# Reading a nanobody interface against a Ner family regulator

The starting design was a 113-residue nanobody set against a largely helical patch of a Ner family transcriptional regulator from Hyphomicrobiales. Every structure and effect on binding described here is a computed estimate, and none was measured.

Target: MARKRWDRFTIKAEVHRRKSTLTKIATDAKLDPSACRSALIRRHFAGEKALAAFLGLEPADLWPDRYETPSSGTQDSACRTGATSQNVHGRPDMGAAA

Starting nanobody: EVQLVESGGGVVQPGGSLRLSCVASRITENIAIMAWYRQTPGNQRDWLATILANDNTNYADSVKGRFTVSRDNAKNTVYLQMNSLRPEDTALYYCRDYYNSYWGQGTLVTVSS

Predicted structure:
Amino acid sequence: MARKRWDRFTIKAEVHRRKSTLTKIATDAKLDPSACRSALIRRHFAGEKALAAFLGLEPADLWPDRYETPSSGTQDSACRTGATSQNVHGRPDMGAAA
Amino acid sequence: EVQLVESGGGVVQPGGSLRLSCVASRITENIAIMAWYRQTPGNQRDWLATILANDNTNYADSVKGRFTVSRDNAKNTVYLQMNSLRPEDTALYYCRDYYNSYWGQGTLVTVSS
């Protein structure tokens, strides 16, 4: 079964169905009272966690686009051949291309 | 390194009780939000309960009235008291730290007549 698709309207409805409010969740998490409302509109790390925790979900379940894996645009992996050149990455003490 | 270690699982008869513990290896002065989940093979993890930073709690309907979550900040520990256990409560139980986005490894609870 695929997980439920959430948007700001269904999130708010579920919070109200559970007899709470966005403001109460934020204050219960000891955040600014607007933190969960802000999380519905834009990235808000703490508000996202509080809201997800209240709903019994992960932040990535509510906002998949905000929690994408990094490197979706990384292209250098195709250049790795068996030439043993593991030195093209940013190693701090060996960063010389020497 | 922060680790969450669940314990207290075991075999219990229907109608019995167990108390699970989740010990965090790191002490933080930041507010912690913790939750309990469970999972059976082939299924997604089911949320059971959350304890928020001010100790307010929220429960899934399936366990409300039977399970109680509590916290002892001095021991860096969250508890799940499970009463009136049923065979369908058989699962691997996990704790979750939302502040640091960590999961424990789980403790097995078997309810068998």

Numbering is sequential along each chain, with no antibody scheme applied. The nanobody's CDR2 gathered around target Asp28 and reached the helix carrying target Ala53 and Phe54. CDR1 touched target Ala50, while CDR3 lay along the target from Lys49 to Glu58. Each mutant was built from the best design so far, the incumbent, and compared with it.

## The CDR3 and CDR2 footholds

The predicted effect of Y98V was much weaker binding. Binder Tyr98 had rested on target Ala52 and Ala53 and hydrogen-bonded to the backbone of Leu57. Valine lacks both the reach and the hydroxyl, which may explain why the mutant had no reliable placement on the target.

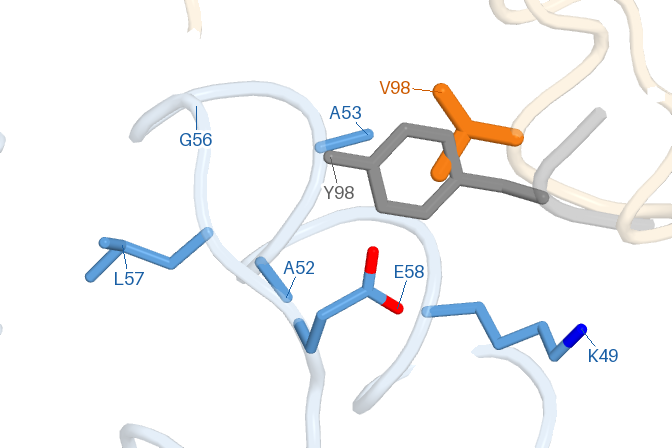
Y98V near target Ala52, Ala53 and Leu57, with the old side chain gray, the new one orange and target residues blue. The close-ups each come from a single predicted structure, whose polar contacts are dashed; the description keeps to bonds found in a majority of the models.

Relative to the incumbent, T50S/A53I seemed to strongly disfavor the modelled complex. Binder Thr50 had packed on target Ala53 and bonded to its backbone, while binder Ala53 had nestled against target Ala29 and Lys30. With no dependable pose, either the lost methyl at 50 or the added bulk at 53 could have been responsible.

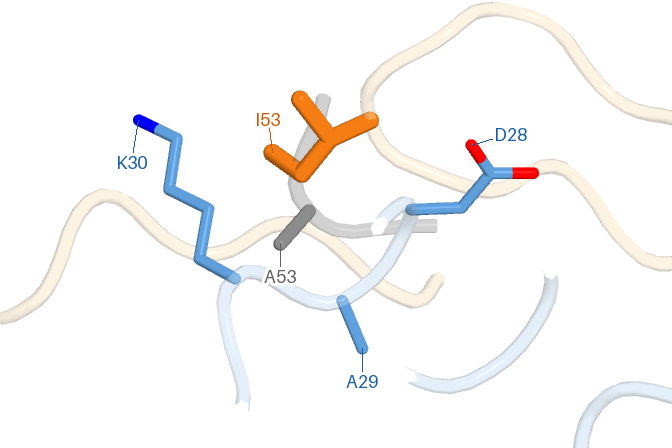
A53I beside target Asp28, Ala29 and Lys30.

Our calculations indicated that A53V/R96D/Y99W greatly disfavored complex formation. Binder Arg96 had formed a salt bridge with target Glu58, which aspartate would be expected to repel. However, the mutant also enlarged binder Ala53 and Tyr99, whose backbone had bonded to target Lys49, and it gave no trustworthy pose to separate these effects.

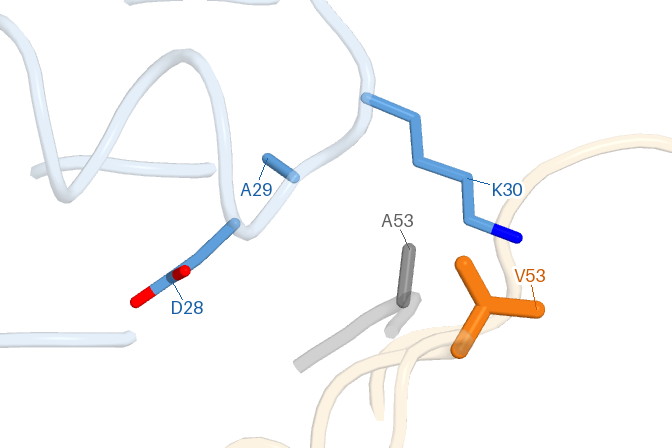
A53V overlaid on the incumbent's pose, near target Asp28, Ala29 and Lys30.

## Along CDR2

The N58D mutant was predicted to be a far weaker binder, and its position on the target was uncertain. Binder Asn58 had packed on target Phe54 and hydrogen-bonded to its backbone. Aspartate has nearly the same shape but cannot donate a hydrogen bond, so this site probably needed a donor.

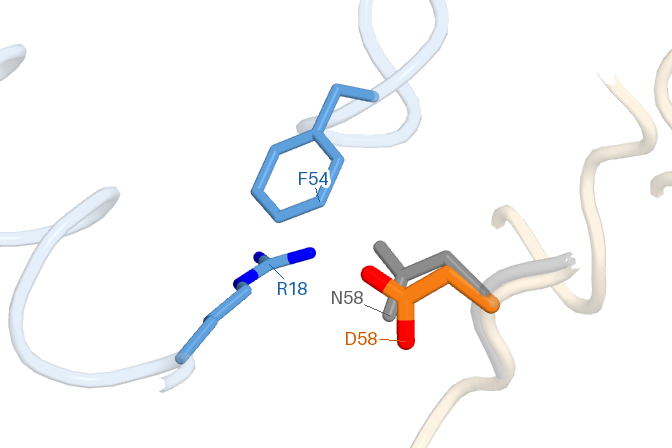
N58D overlaid on the incumbent's pose, beside target Arg18 and Phe54.

With N56A, binding was expected to strengthen, and this mutant became the incumbent. Alanine still packed on target Asp28 but gave up the asparagine's hydrogen bond to it. Binder Gln44 also lost its bond to the backbone of target Met1. These losses do not explain the gain, though they suggest both bonds were dispensable.

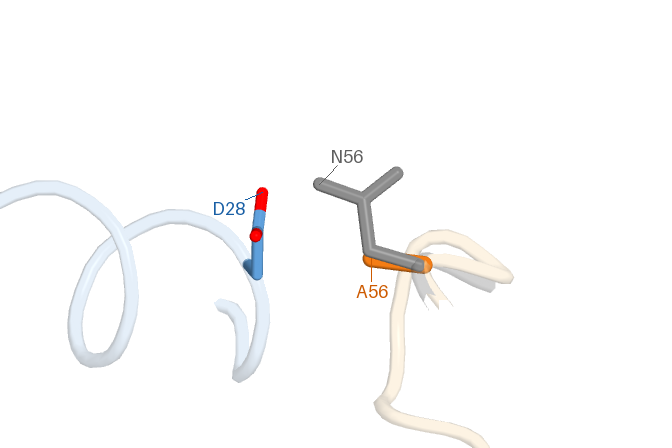
N56A beside target Asp28, with the old binder overlaid on the new pose.

A53M/N58D appeared to make the predicted complex far less favorable, and no convincing pose emerged. It again removed the donor facing target Phe54, and put a long side chain against target Ala29 and Lys30. Since N58D had been damaging alone, this said little about methionine.

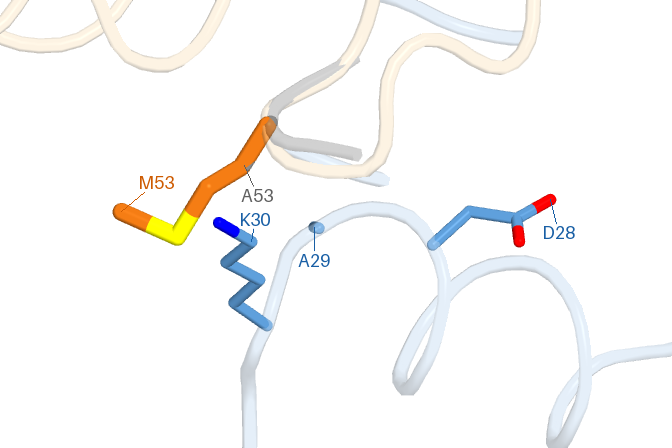
A53M overlaid on the incumbent's pose, near target Asp28, Ala29 and Lys30.

In the calculations, L52F was about neutral toward complex formation, so the incumbent stayed. Binder Leu52 had touched only target Asp28, whereas phenylalanine also reached Ile25, Ala29 and Phe54. There was apparently room for a ring, but filling it brought no clear benefit.

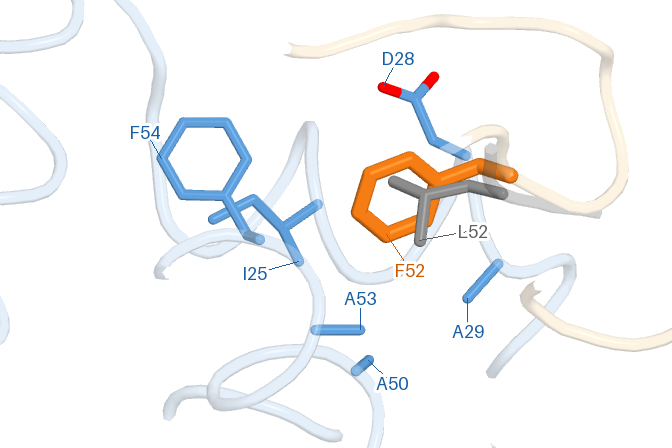
L52F among target Ile25, Asp28, Ala29 and Phe54.

The N58R/Y102L mutant was modelled as the stronger binder and took over as incumbent. Binder Arg58 kept the packing and backbone bond at target Phe54 and also leaned on Arg18, despite their like charges. The pose shifted, bringing binder Tyr98 onto target Pro59. Binder position 102 made no lasting contact before or after, so arginine was the likelier contributor, although neither mutation was tested alone.

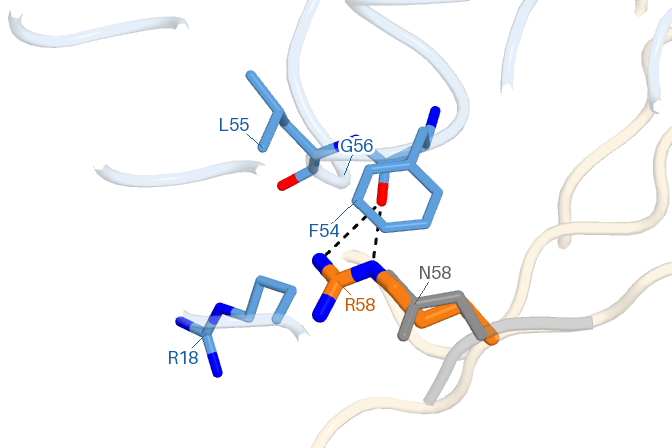
N58R near target Arg18, Phe54, Leu55 and Gly56.

On this background, the expected effect of L52F was little change in binding. The ring added target Ala29 and Phe54 to the contact with Asp28, while binder Tyr98 slipped off target Pro59. The gain and loss may have cancelled, and Leu52 stayed.

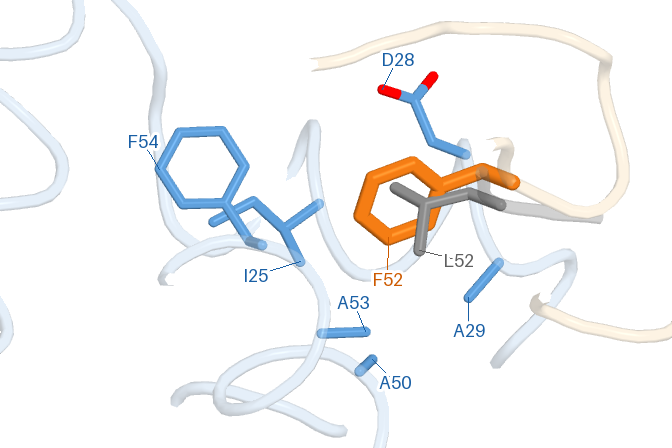
L52F beside target Asp28, Ala29 and Phe54.

## Across the three loops

E29Y/L52F/Y99F seemed to leave the computed complex about as favorable as before, and was not kept. Binder position 29 had no steady contact either way, and binder Phe99 retained the backbone bond to target Lys49, which needs no hydroxyl. Binder Phe52 spread over target Asp28, Ala29, Ala53 and Phe54, and binder Ile33 reached target Ala29, but the Pro59 contact vanished again.

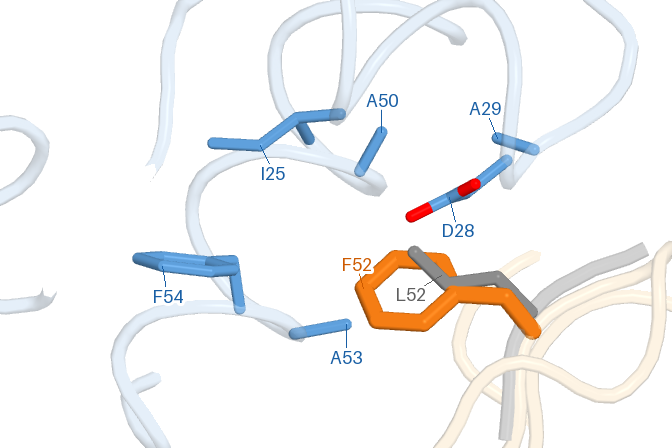
L52F among target Asp28, Ala29, Ala53 and Phe54.

Our calculations indicated that A53L/N54S disfavored the complex. Both new residues kept their predecessors' contacts, including backbone bonds to target Asp28, and binder Tyr98 even gained packing on target Glu58. The contacts therefore offered no explanation, although this was another decline involving a larger residue at binder position 53.

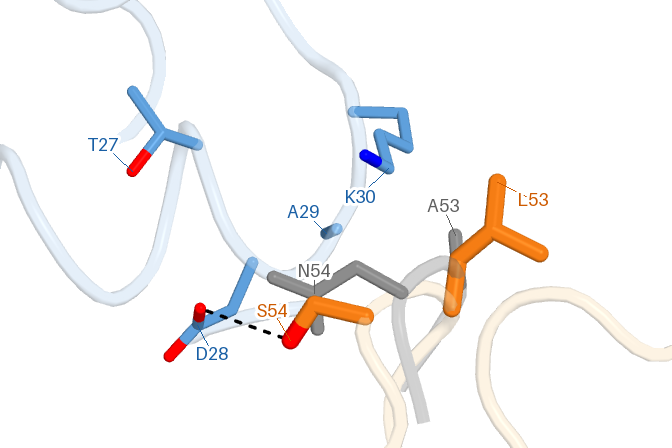
A53L/N54S beside target Thr27, Asp28, Ala29 and Lys30.

The T50W/N54T/S101L mutant was predicted to bind far more weakly, with no credible pose. Tryptophan replaced the small threonine bonded to target Ala53, and a branched residue replaced the asparagine at target Asp28. Binder Ser101 had only grazed target Lys49 and Met94. Crowding at position 50 was one plausible cause.

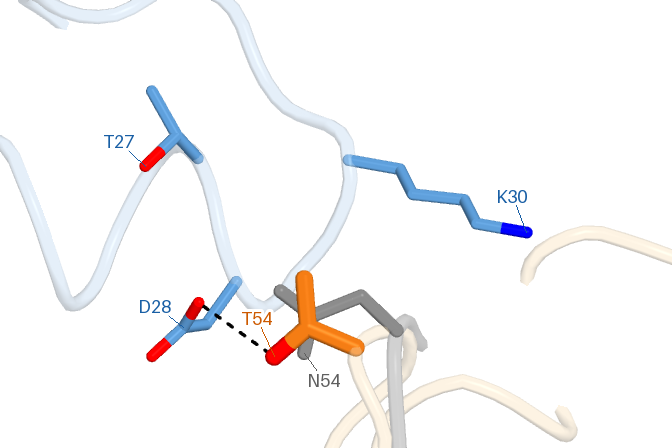
N54T near target Thr27, Asp28 and Lys30.

I33L/N54S/S101G was expected to strengthen binding and became the incumbent. In a shifted pose, binder Leu33 covered target Ala29 and Lys49 as well as Ala50. Binder Ser54 kept its hold on target Asp28 and added a bond to that residue's backbone, while Gly101 made no steady contact. No single mutation could be credited, but serine's presence here cast more suspicion on leucine in A53L/N54S.

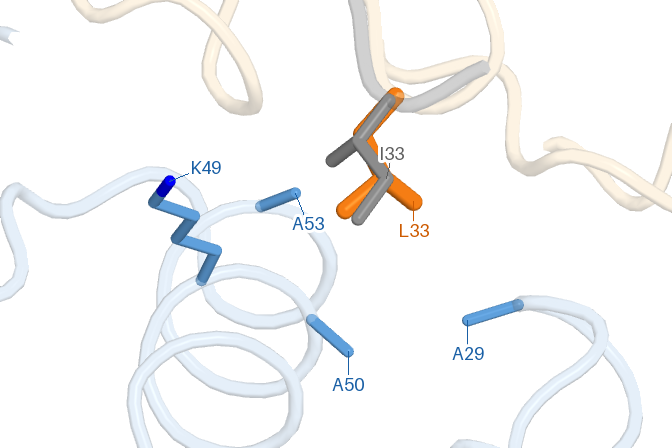
I33L beside target Ala29, Lys49, Ala50 and Ala53.

## The target helix and its flanking loops

Relative to the incumbent, L52A/R58G/Y99R seemed to sharply disfavor the modelled complex, leaving no reliable pose. Binder Arg58 had by then been packing on target Arg18, Phe54 and Leu55 and bonding to the backbones of the latter two. Glycine could offer none of this. Trimming binder Leu52 beside target Asp28, or placing arginine near target Lys49, may also have hurt.

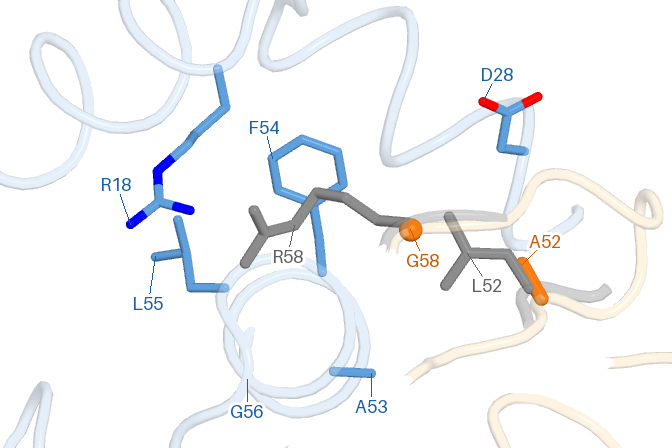
R58G and L52A overlaid on the incumbent's pose, near target Arg18, Asp28, Phe54 and Leu55.

The calculations found L33A/L52I/S54T highly unfavorable for complex formation, and the docking was uncertain. Alanine shortened the side chain that had spanned target Ala29, Lys49 and Ala50. Isoleucine and threonine both branch close to the backbone, which may have disturbed the fit of CDR2 around target Asp28.

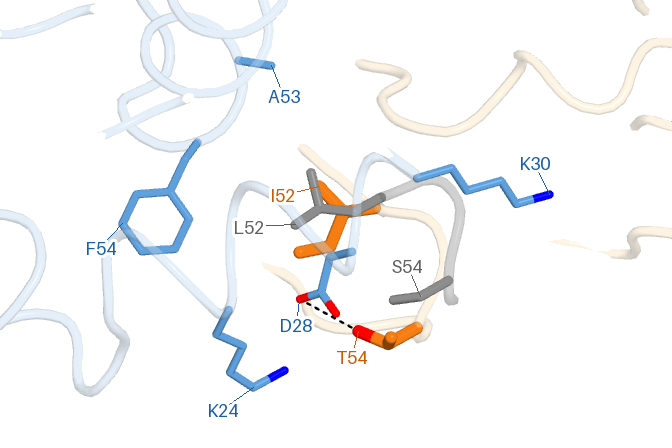
S54T and L52I near target Lys24, Asp28, Lys30 and Phe54.

The T50V/L52I/Y98E mutant was predicted to be a much weaker binder and did not dock convincingly. Valine removed the hydroxyl facing target Ala53, and isoleucine reshaped the contact with Asp28. Glutamate replaced the ring on target Ala52, Ala53 and Pro59, putting a negative charge near Glu58. Given Y98V, losing the tyrosine was a reasonable suspect.

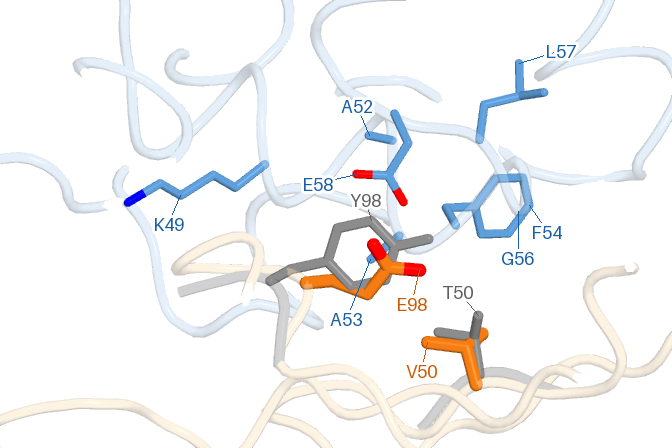
Y98E and T50V overlaid on the incumbent's pose, near target Ala52, Ala53, Leu57 and Glu58.

L52F/Y99F was predicted to leave binding neither stronger nor weaker, so the incumbent remained. Binder Phe52 gained target Ala29 and Phe54, and binder Phe99 packed on target Leu31, Ala46 and Lys49. As the pose shifted, binder Leu33 traded target Ala29 for Ala53 and binder Arg58 lost its backbone bonds, perhaps offsetting the new packing.

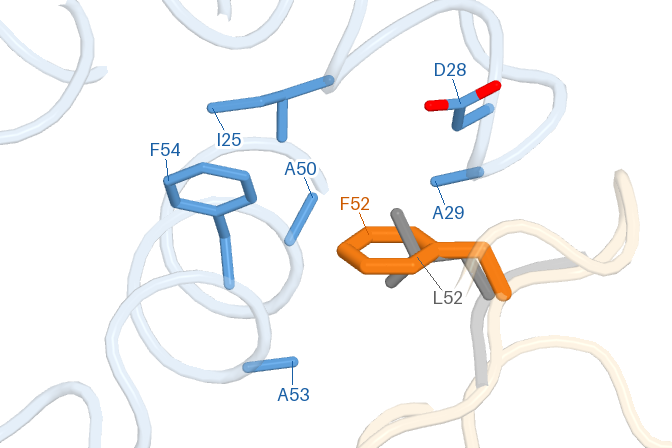
L52F near target Asp28, Ala29, Ala53 and Phe54.

## What this target asks of a binder

The best design carried I33L/N54S/N56A/N58R/S101G/Y102L. It had a confidently modelled interface and was predicted to bind far better than the start.

Final nanobody: EVQLVESGGGVVQPGGSLRLSCVASRITENIALMAWYRQTPGNQRDWLATILASDATRYADSVKGRFTVSRDNAKNTVYLQMNSLRPEDTALYYCRDYYNGLWGQGTLVTVSS

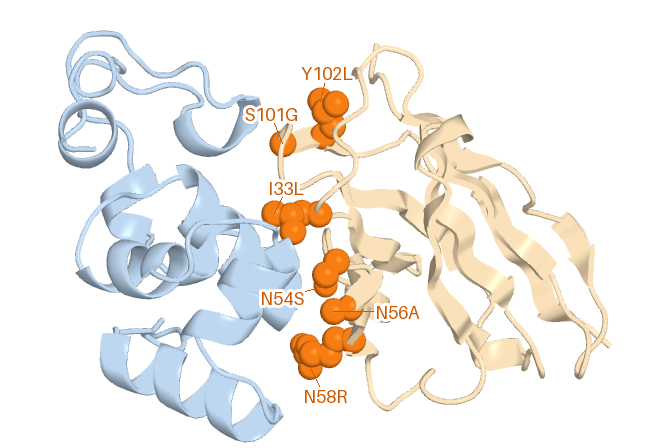
The final complex, with the target pale blue, the binder pale orange and side chains that differ from the start as orange spheres.

The predictions favored a compact CDR2 around target Asp28, with alanine at binder positions 53 and 56 and serine at 54. Along the target's Lys49 to Leu55 stretch, they favored leucine at binder position 33, threonine at 50 and a hydrogen-bond donor at 58, with arginine in the best design. In CDR3, they favored keeping Tyr98 across target Ala52, Ala53 and Pro59, and Arg96 opposite target Glu58.

The clearest changes to avoid were valine at binder position 98 and aspartate at 58, each predicted to be very costly alone. Enlarging position 53, replacing Thr50, and placing isoleucine at 52 or threonine at 54 also accompanied predicted losses, though only in combinations. Phenylalanine was tolerated at 52 and 99, but its extra contacts did not translate into stronger predicted binding.